# Designing a minibinder for a DUF1330 protein

An arginine on a loop, with its long, positively charged side chain, marks the site on this target, a DUF1330 domain-containing protein from Actinomycetes. Beside it lie a helix and the edge of a sheet. The binder is a helical miniprotein of 75 residues.

Target sequence: MTAYLFSEIVTHDPTLLDEYRTIARKAVAEFGGSYLVRNQIPEILEGTVGDDVKVVILGFDTLDAARAFYRSDTYAPAIDVAAKCMSRRILIVDGGD

Starting binder: SELEEIEEEFLDLAYRRLNEAAESGEDLYDVMFEVEDKIFDYFEERNLDVLRLARFMHRFAERARRYIRELEAQQ

All structures here are computer models, and every effect on binding is predicted from them rather than measured.

At the start, the binder's helix 2 presents D37, D41 and E44 to that arginine, R38, while its F33 and F40 rest against the target. Helix 3 runs past target G32, S34 and L36. Each trial mutates the best binder so far, called the reference.

## Trial 1: H58E/E62K

Problem: In the binder's helix 3, H58 rests on target M1 and hydrogen-bonds to target D61, while E62 has no steady partner. Is H58E/E62K predicted to bind more tightly or more loosely than the starting design?

Solution: More tightly, in the model, and it becomes the reference. K62 forms a salt bridge with target D61, while E58 only grazes target T2, S34 and L36. A positive charge facing the aspartate probably helps, though neither mutation is tested alone.

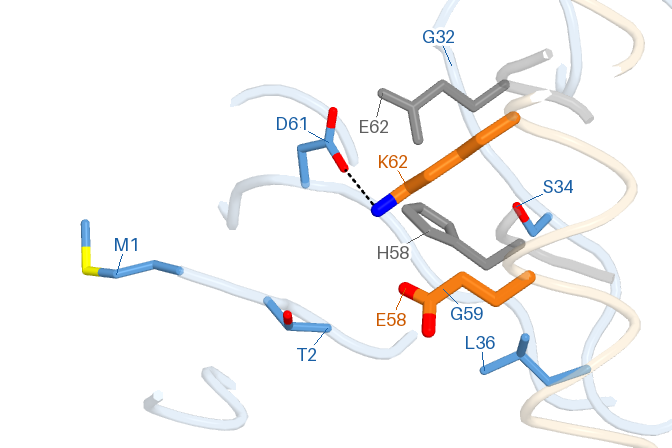
H58E/E62K near target M1, S34, L36 and D61, with old side chains in gray, new ones in orange and target residues in blue. Throughout, dashed lines are the polar contacts of just the one model drawn; the description keeps to bonds found in a majority of the models.

## Trial 2: F33M/D41E

Problem: In helix 2, binder F33 lies against target R25, K26 and A29, and binder D41 pairs with target R38. Does F33M/D41E help or harm predicted binding?

Solution: It harms predicted binding, so the reference stays. The variant cannot be placed reliably, leaving its contacts unknown. Methionine lacks the flat ring and glutamate lengthens the acid's reach, so either might spoil the fit.

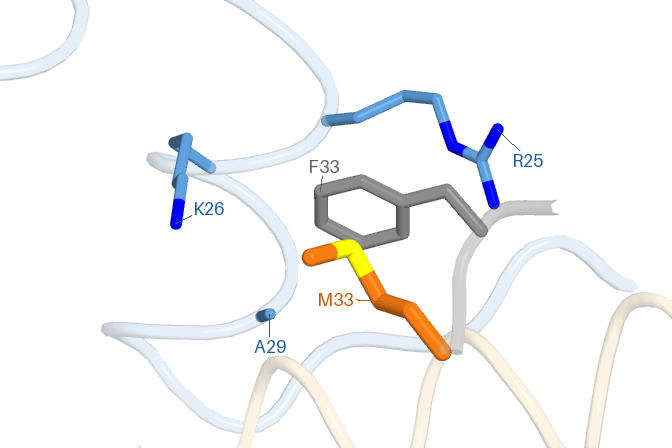
F33M beside target R25, K26 and A29.

## Trial 3: E58R/R65N

Problem: Binder E58 skims target T2, S34 and L36, while R65, further along helix 3, hydrogen-bonds to the backbone of target G32 and G33. Is E58R/R65N expected to bind more tightly than the reference?

Solution: No, it is predicted to bind about as tightly, and is not kept. R58 forms a salt bridge with target D61, hydrogen-bonds to S34 and the G59 backbone, and lies against L36 and F60. N65 hydrogen-bonds to target R25 and the G33 backbone. However, the binder shifts, and its D27 and D30 lose their salt bridges to target K26. Gains and losses may cancel.

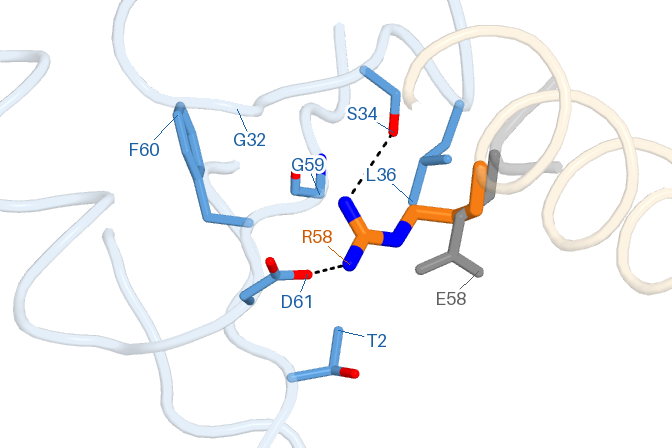
E58R near target S34, L36, G59, F60 and D61.

## Trial 4: F40L/D41N

Problem: In helix 2, binder F40 nestles against target Y35, L36 and R38, and neighbouring D41 pairs with that arginine. Will the modelled binding be less tight after F40L/D41N?

Solution: Yes, far less tight by prediction, and both mutations are dropped. No dependable complex emerges. Removing an aromatic ring and a negative charge together plausibly undermines the fit around target R38.

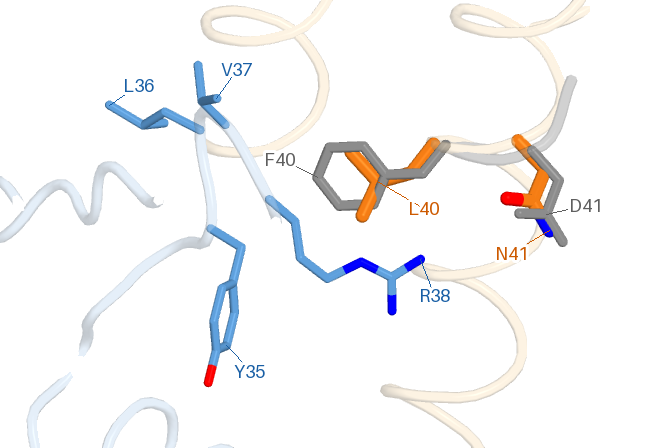
F40L/D41N beside target Y35, L36, V37 and R38.

## Trial 5: D41V/E58D

Problem: Binder D41 forms its salt bridge with target R38, while binder E58 brushes target T2, S34 and L36. With D41V/E58D, is predicted binding tightened or loosened?

Solution: Greatly loosened, by the look of the prediction, so the reference stands. The binder's placement is uncertain. Since E58 has little contact to lose, the likelier cause is that valine cannot form the salt bridge, although the pairing prevents a firm attribution.

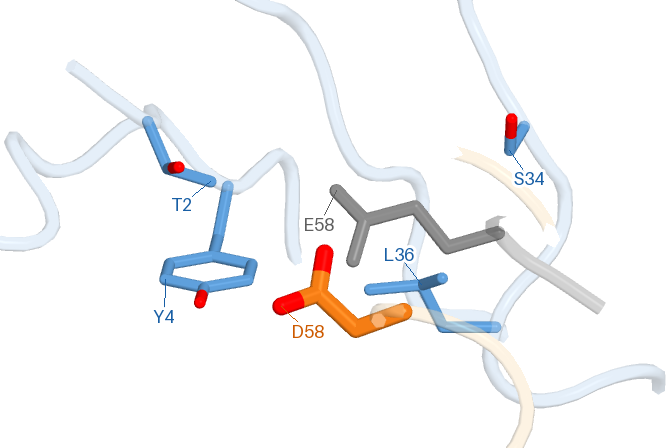
E58D near target T2, Y4, S34 and L36.

## Trial 6: A61S

Problem: Binder A61, in helix 3, sits against target S34. Is A61S predicted to bind more tightly or more loosely than the reference?

Solution: Far more tightly, in the model, and it is carried forward. S61 keeps the contact with target S34 and adds a hydrogen bond to it. This lone mutation earns the credit, probably because serine supplies a hydroxyl partner while remaining small enough for the space.

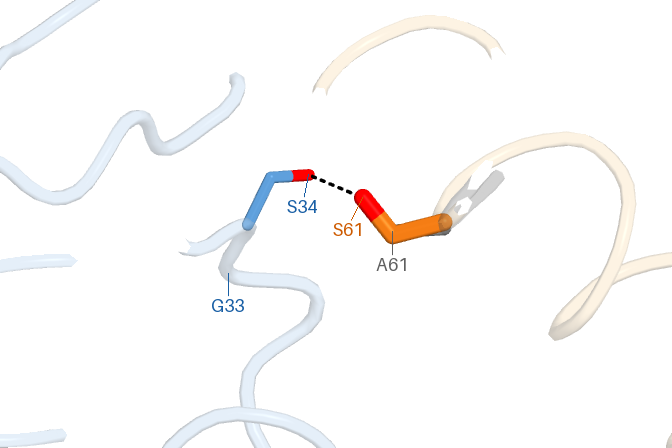
A61S beside target G33 and S34.

## Trial 7: D30S/F40M

Problem: In helix 2, binder D30 forms a salt bridge with target K26, and binder F40 presses on target Y35 and R38. Does D30S/F40M help or harm computed binding?

Solution: It harms computed binding greatly and is discarded. There is no trustworthy arrangement to inspect. Serine gives up the charge and methionine replaces a rigid ring with a flexible chain, so both could contribute.

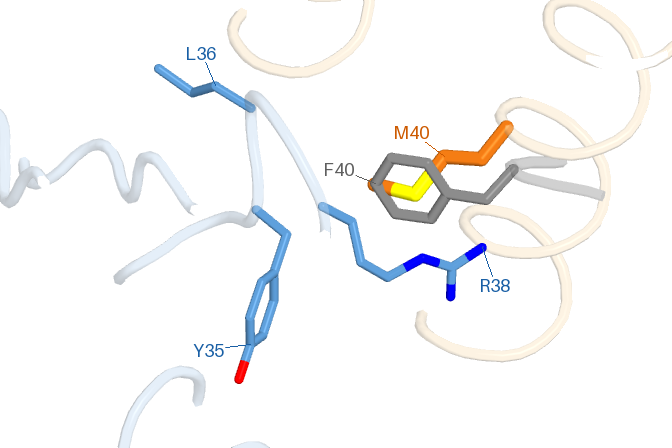
F40M near target Y35, L36 and R38.

## Trial 8: F43Y/E58W

Problem: Binder F43, in helix 2, has no lasting target contact, and binder E58 now rests on target L36. Is F43Y/E58W expected to bind more tightly than the reference?

Solution: Yes, tighter binding is predicted, and both mutations join the reference. Y43 still has no steady partner, whereas W58 spreads across target T2, S34, L36, G59 and F60. The broad indole ring probably helps by covering this partly nonpolar patch, though a contribution from Y43 cannot be excluded.

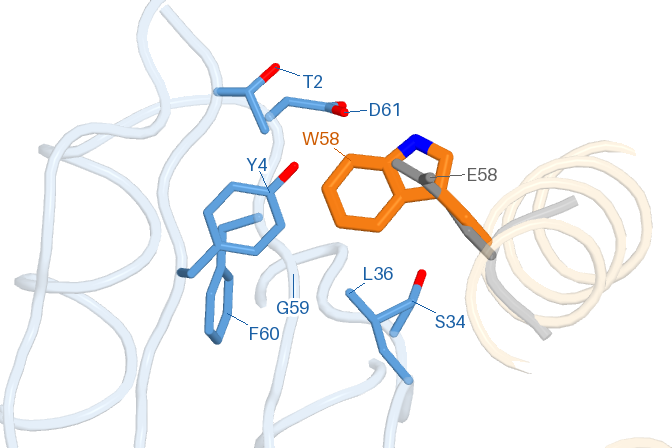
E58W near target T2, S34, L36, G59 and F60.

## Trial 9: A64K

Problem: Binder A64, in helix 3, makes no consistent contact with the target. Will the modelled binding be less tight after A64K?

Solution: Yes, it is predicted to be less tight, so alanine stays. K64 finds no steady partner either. Elsewhere, binder F33 gains contact with target Y35 and loses a backbone hydrogen bond to target R25. These contacts do not clearly explain the decline.

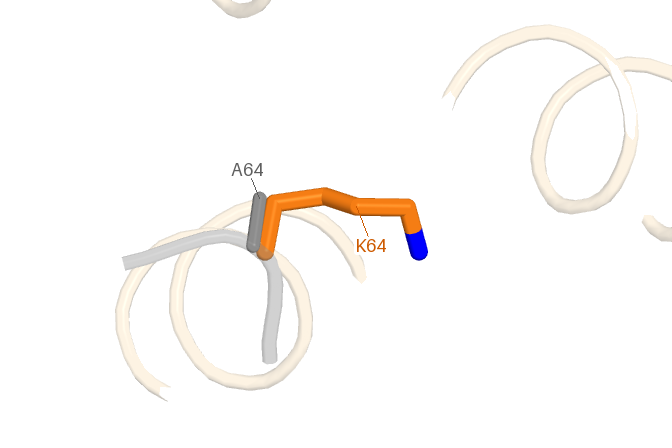
A64K, with no target residue close enough to be drawn.

## Trial 10: F40L/M57F

Problem: Binder F40 lies against target Y35, L36 and R38, while M57, in the binder's helix 3, only just reaches target S34, Y35 and L36. With F40L/M57F, is predicted binding tightened or loosened?

Solution: Loosened a great deal, according to the model, and neither mutation is kept. No reliable binding geometry is found. Leucine may cover the target less fully than the ring does, or the stiffer F57 may crowd the interface.

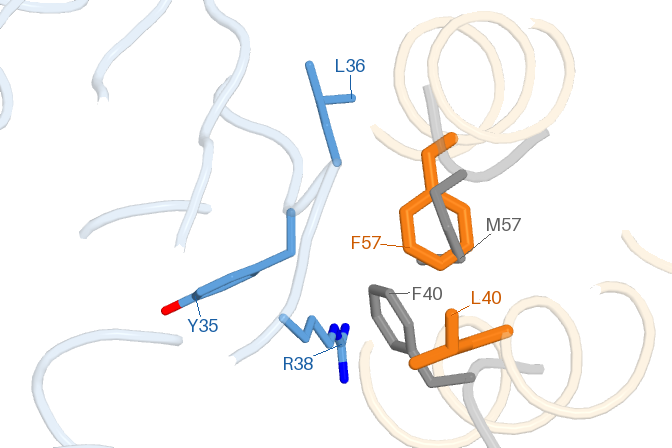
F40L/M57F beside target Y35, L36 and R38.

## Trial 11: F33Y/D37A

Problem: Binder F33 touches target R25, K26 and A29, with a backbone hydrogen bond to R25. One helical turn away, D37 forms salt bridges with target R21, R25 and R38. Is F33Y/D37A predicted to bind more tightly or more loosely?

Solution: Far more loosely in the model, unfortunately, so the reference is unchanged. Y33 retains only target R25, and A37 scarcely reaches target R38. Binder D30 gains a salt bridge to target R25, but binder R65 no longer lies against target A29. Removing an acid from among the arginines is a likely cost, and tyrosine's hydroxyl may also disturb the ring's fit.

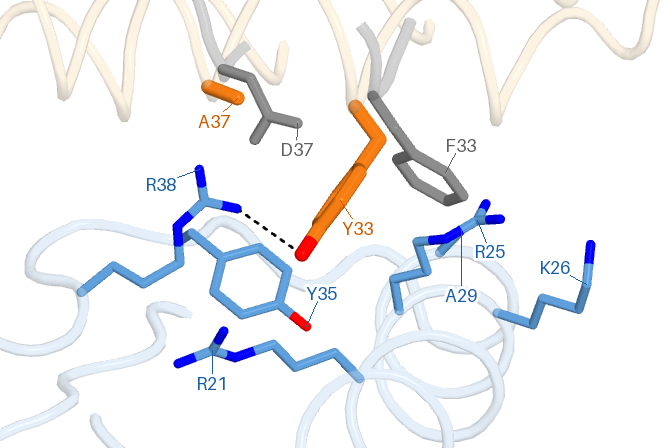
F33Y/D37A near target R21, R25, K26, A29 and R38.

## Trial 12: F40M/A54E

Problem: Binder F40 contacts target Y35, L36 and R38, and binder A54 meets the same leucine from helix 3. Does F40M/A54E help or harm predicted binding?

Solution: It does great harm to predicted binding and is set aside. The model cannot position the variant with confidence. Besides the loss of the ring, placing a charge against a nonpolar leucine could be costly.

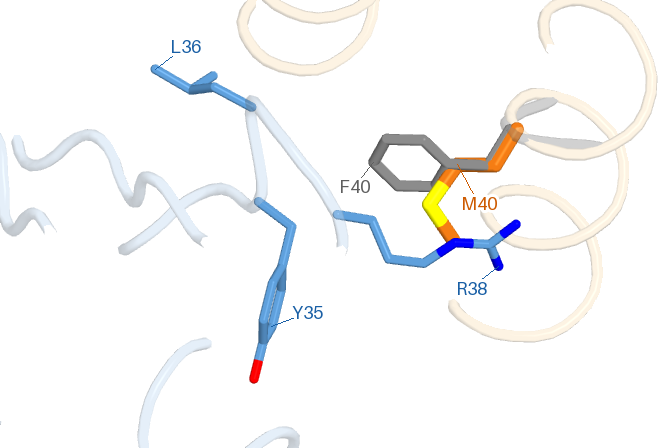
F40M near target Y35, L36 and R38, with the variant laid onto the earlier design's pose.

## Trial 13: Y29F

Problem: Binder Y29, in helix 2, leans on target A29. Is Y29F expected to bind more tightly than the reference?

Solution: No, predicted binding is about the same, and tyrosine stays. F29 touches the same alanine, suggesting that the ring makes the contact and the hydroxyl matters little.

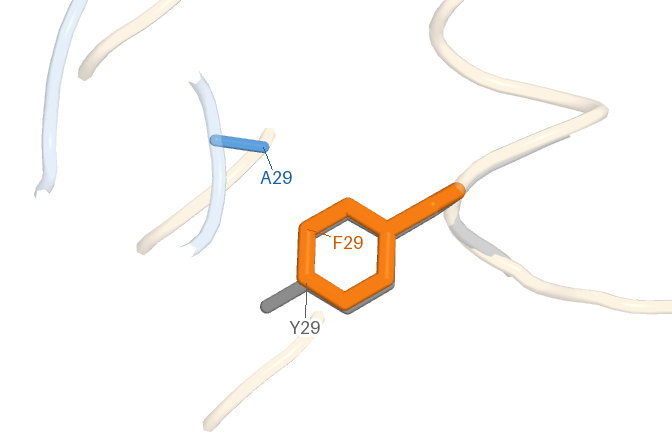
Y29F beside target A29.

## Trial 14: V50T/A54P

Problem: Binder V50, in the loop before helix 3, grazes target Q40, and binder A54 rests on target L36. Will the modelled binding be less tight after V50T/A54P?

Solution: No, it is predicted to be far tighter, and this variant becomes the reference. T50 and P54 keep the same partners. Elsewhere, binder F33 gains contact with target V28 and Y35 but loses its backbone hydrogen bond to R25. Binder R65 hydrogen-bonds to the backbone of target V28 instead of G32, and binder D37 loses its salt bridge to target R21. Proline may stiffen the early part of helix 3 and adjust how the binder sits, but its effect cannot be separated from that of T50.

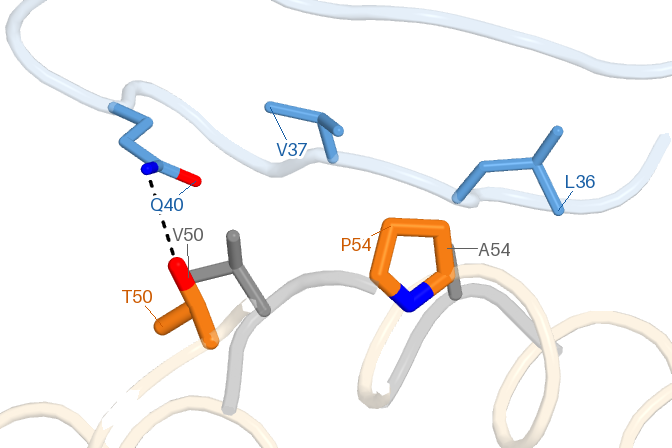
V50T/A54P near target L36, V37 and Q40.

## Trial 15: W58F/Y67R

Problem: In helix 3, binder W58 covers target T2, L36, G59 and F60, while binder Y67 has no stable target contact. With W58F/Y67R, is predicted binding tightened or loosened?

Solution: Loosened, the model suggests, so the reference holds. F58 touches target T2, S34, L36 and G59 but misses F60, and R67 gains no steady partner. Binder E36 picks up a salt bridge to target R25, but binder F33 loses target V28 and Y35, and binder F40 loses target V37. The smaller ring may fill its patch less well, although R67 could act indirectly.

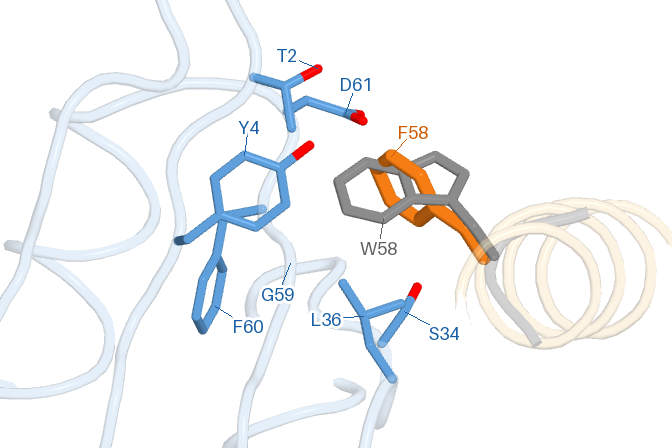
W58F near target T2, S34, L36, G59 and F60.

## Trial 16: F33M/F40I

Problem: Binder F33 sits against target R25, V28, A29 and Y35, and binder F40 lies along target Y35 through R38. Is F33M/F40I predicted to bind more tightly or more loosely?

Solution: Much more loosely, by prediction, and it is not kept. The modelled complex is too uncertain to assign contacts. Removing both rings probably deprives helix 2 of broad surfaces that fit the target.

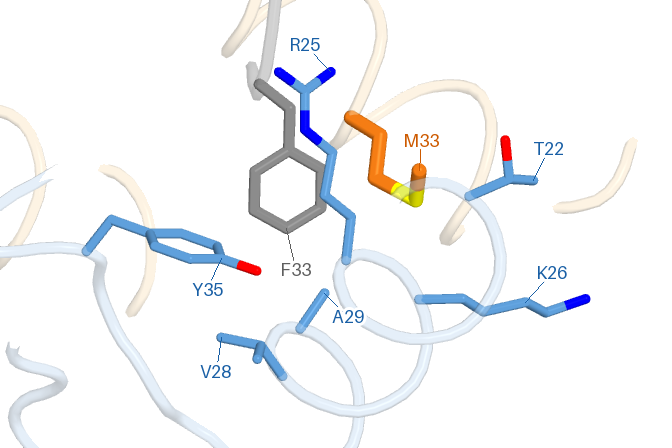
F33M near target R25, V28, A29 and Y35.

## What the target wants from a binder

The best design carries F43Y/V50T/A54P/H58W/A61S/E62K relative to the start. Its interface is modelled with confidence, and its predicted binding is far better.

Final binder: SELEEIEEEFLDLAYRRLNEAAESGEDLYDVMFEVEDKIFDYYEERNLDTLRLPRFMWRFSKRARRYIRELEAQQ

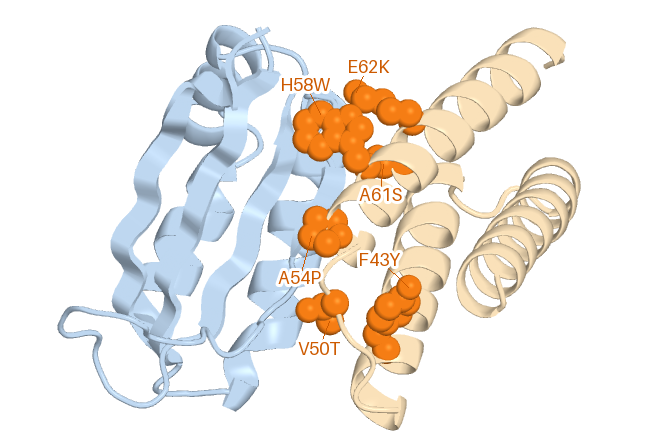
The whole final complex, with the target in pale blue, the binder in pale orange and side chains that differ from the start as orange spheres.

On helix 2, the predictions favor acids beside aromatic rings. Binder D37, D41 and E44 pair with target R38, and D37 also reaches target R25. Binder F33 and F40 cover the surface around target Y35, while binder position 29 accepts tyrosine or phenylalanine.

On helix 3, they favor a small hydrogen-bonding serine at 61 facing target S34, the only gain traced to a single mutation. They also favor tryptophan at 58 over target L36, G59 and F60, lysine at 62 opposite target D61, and proline at 54 together with threonine at loop position 50. Binder R65 supplies hydrogen bonds to the target's backbone.

The predictions disfavor every variant that replaces binder F33, D37, F40 or D41, although each of those mutations comes paired with another. They also disfavor lysine at 64, despite its lack of steady target contact. New contacts alone, as E58R/R65N shows, need not improve predicted binding when others are lost.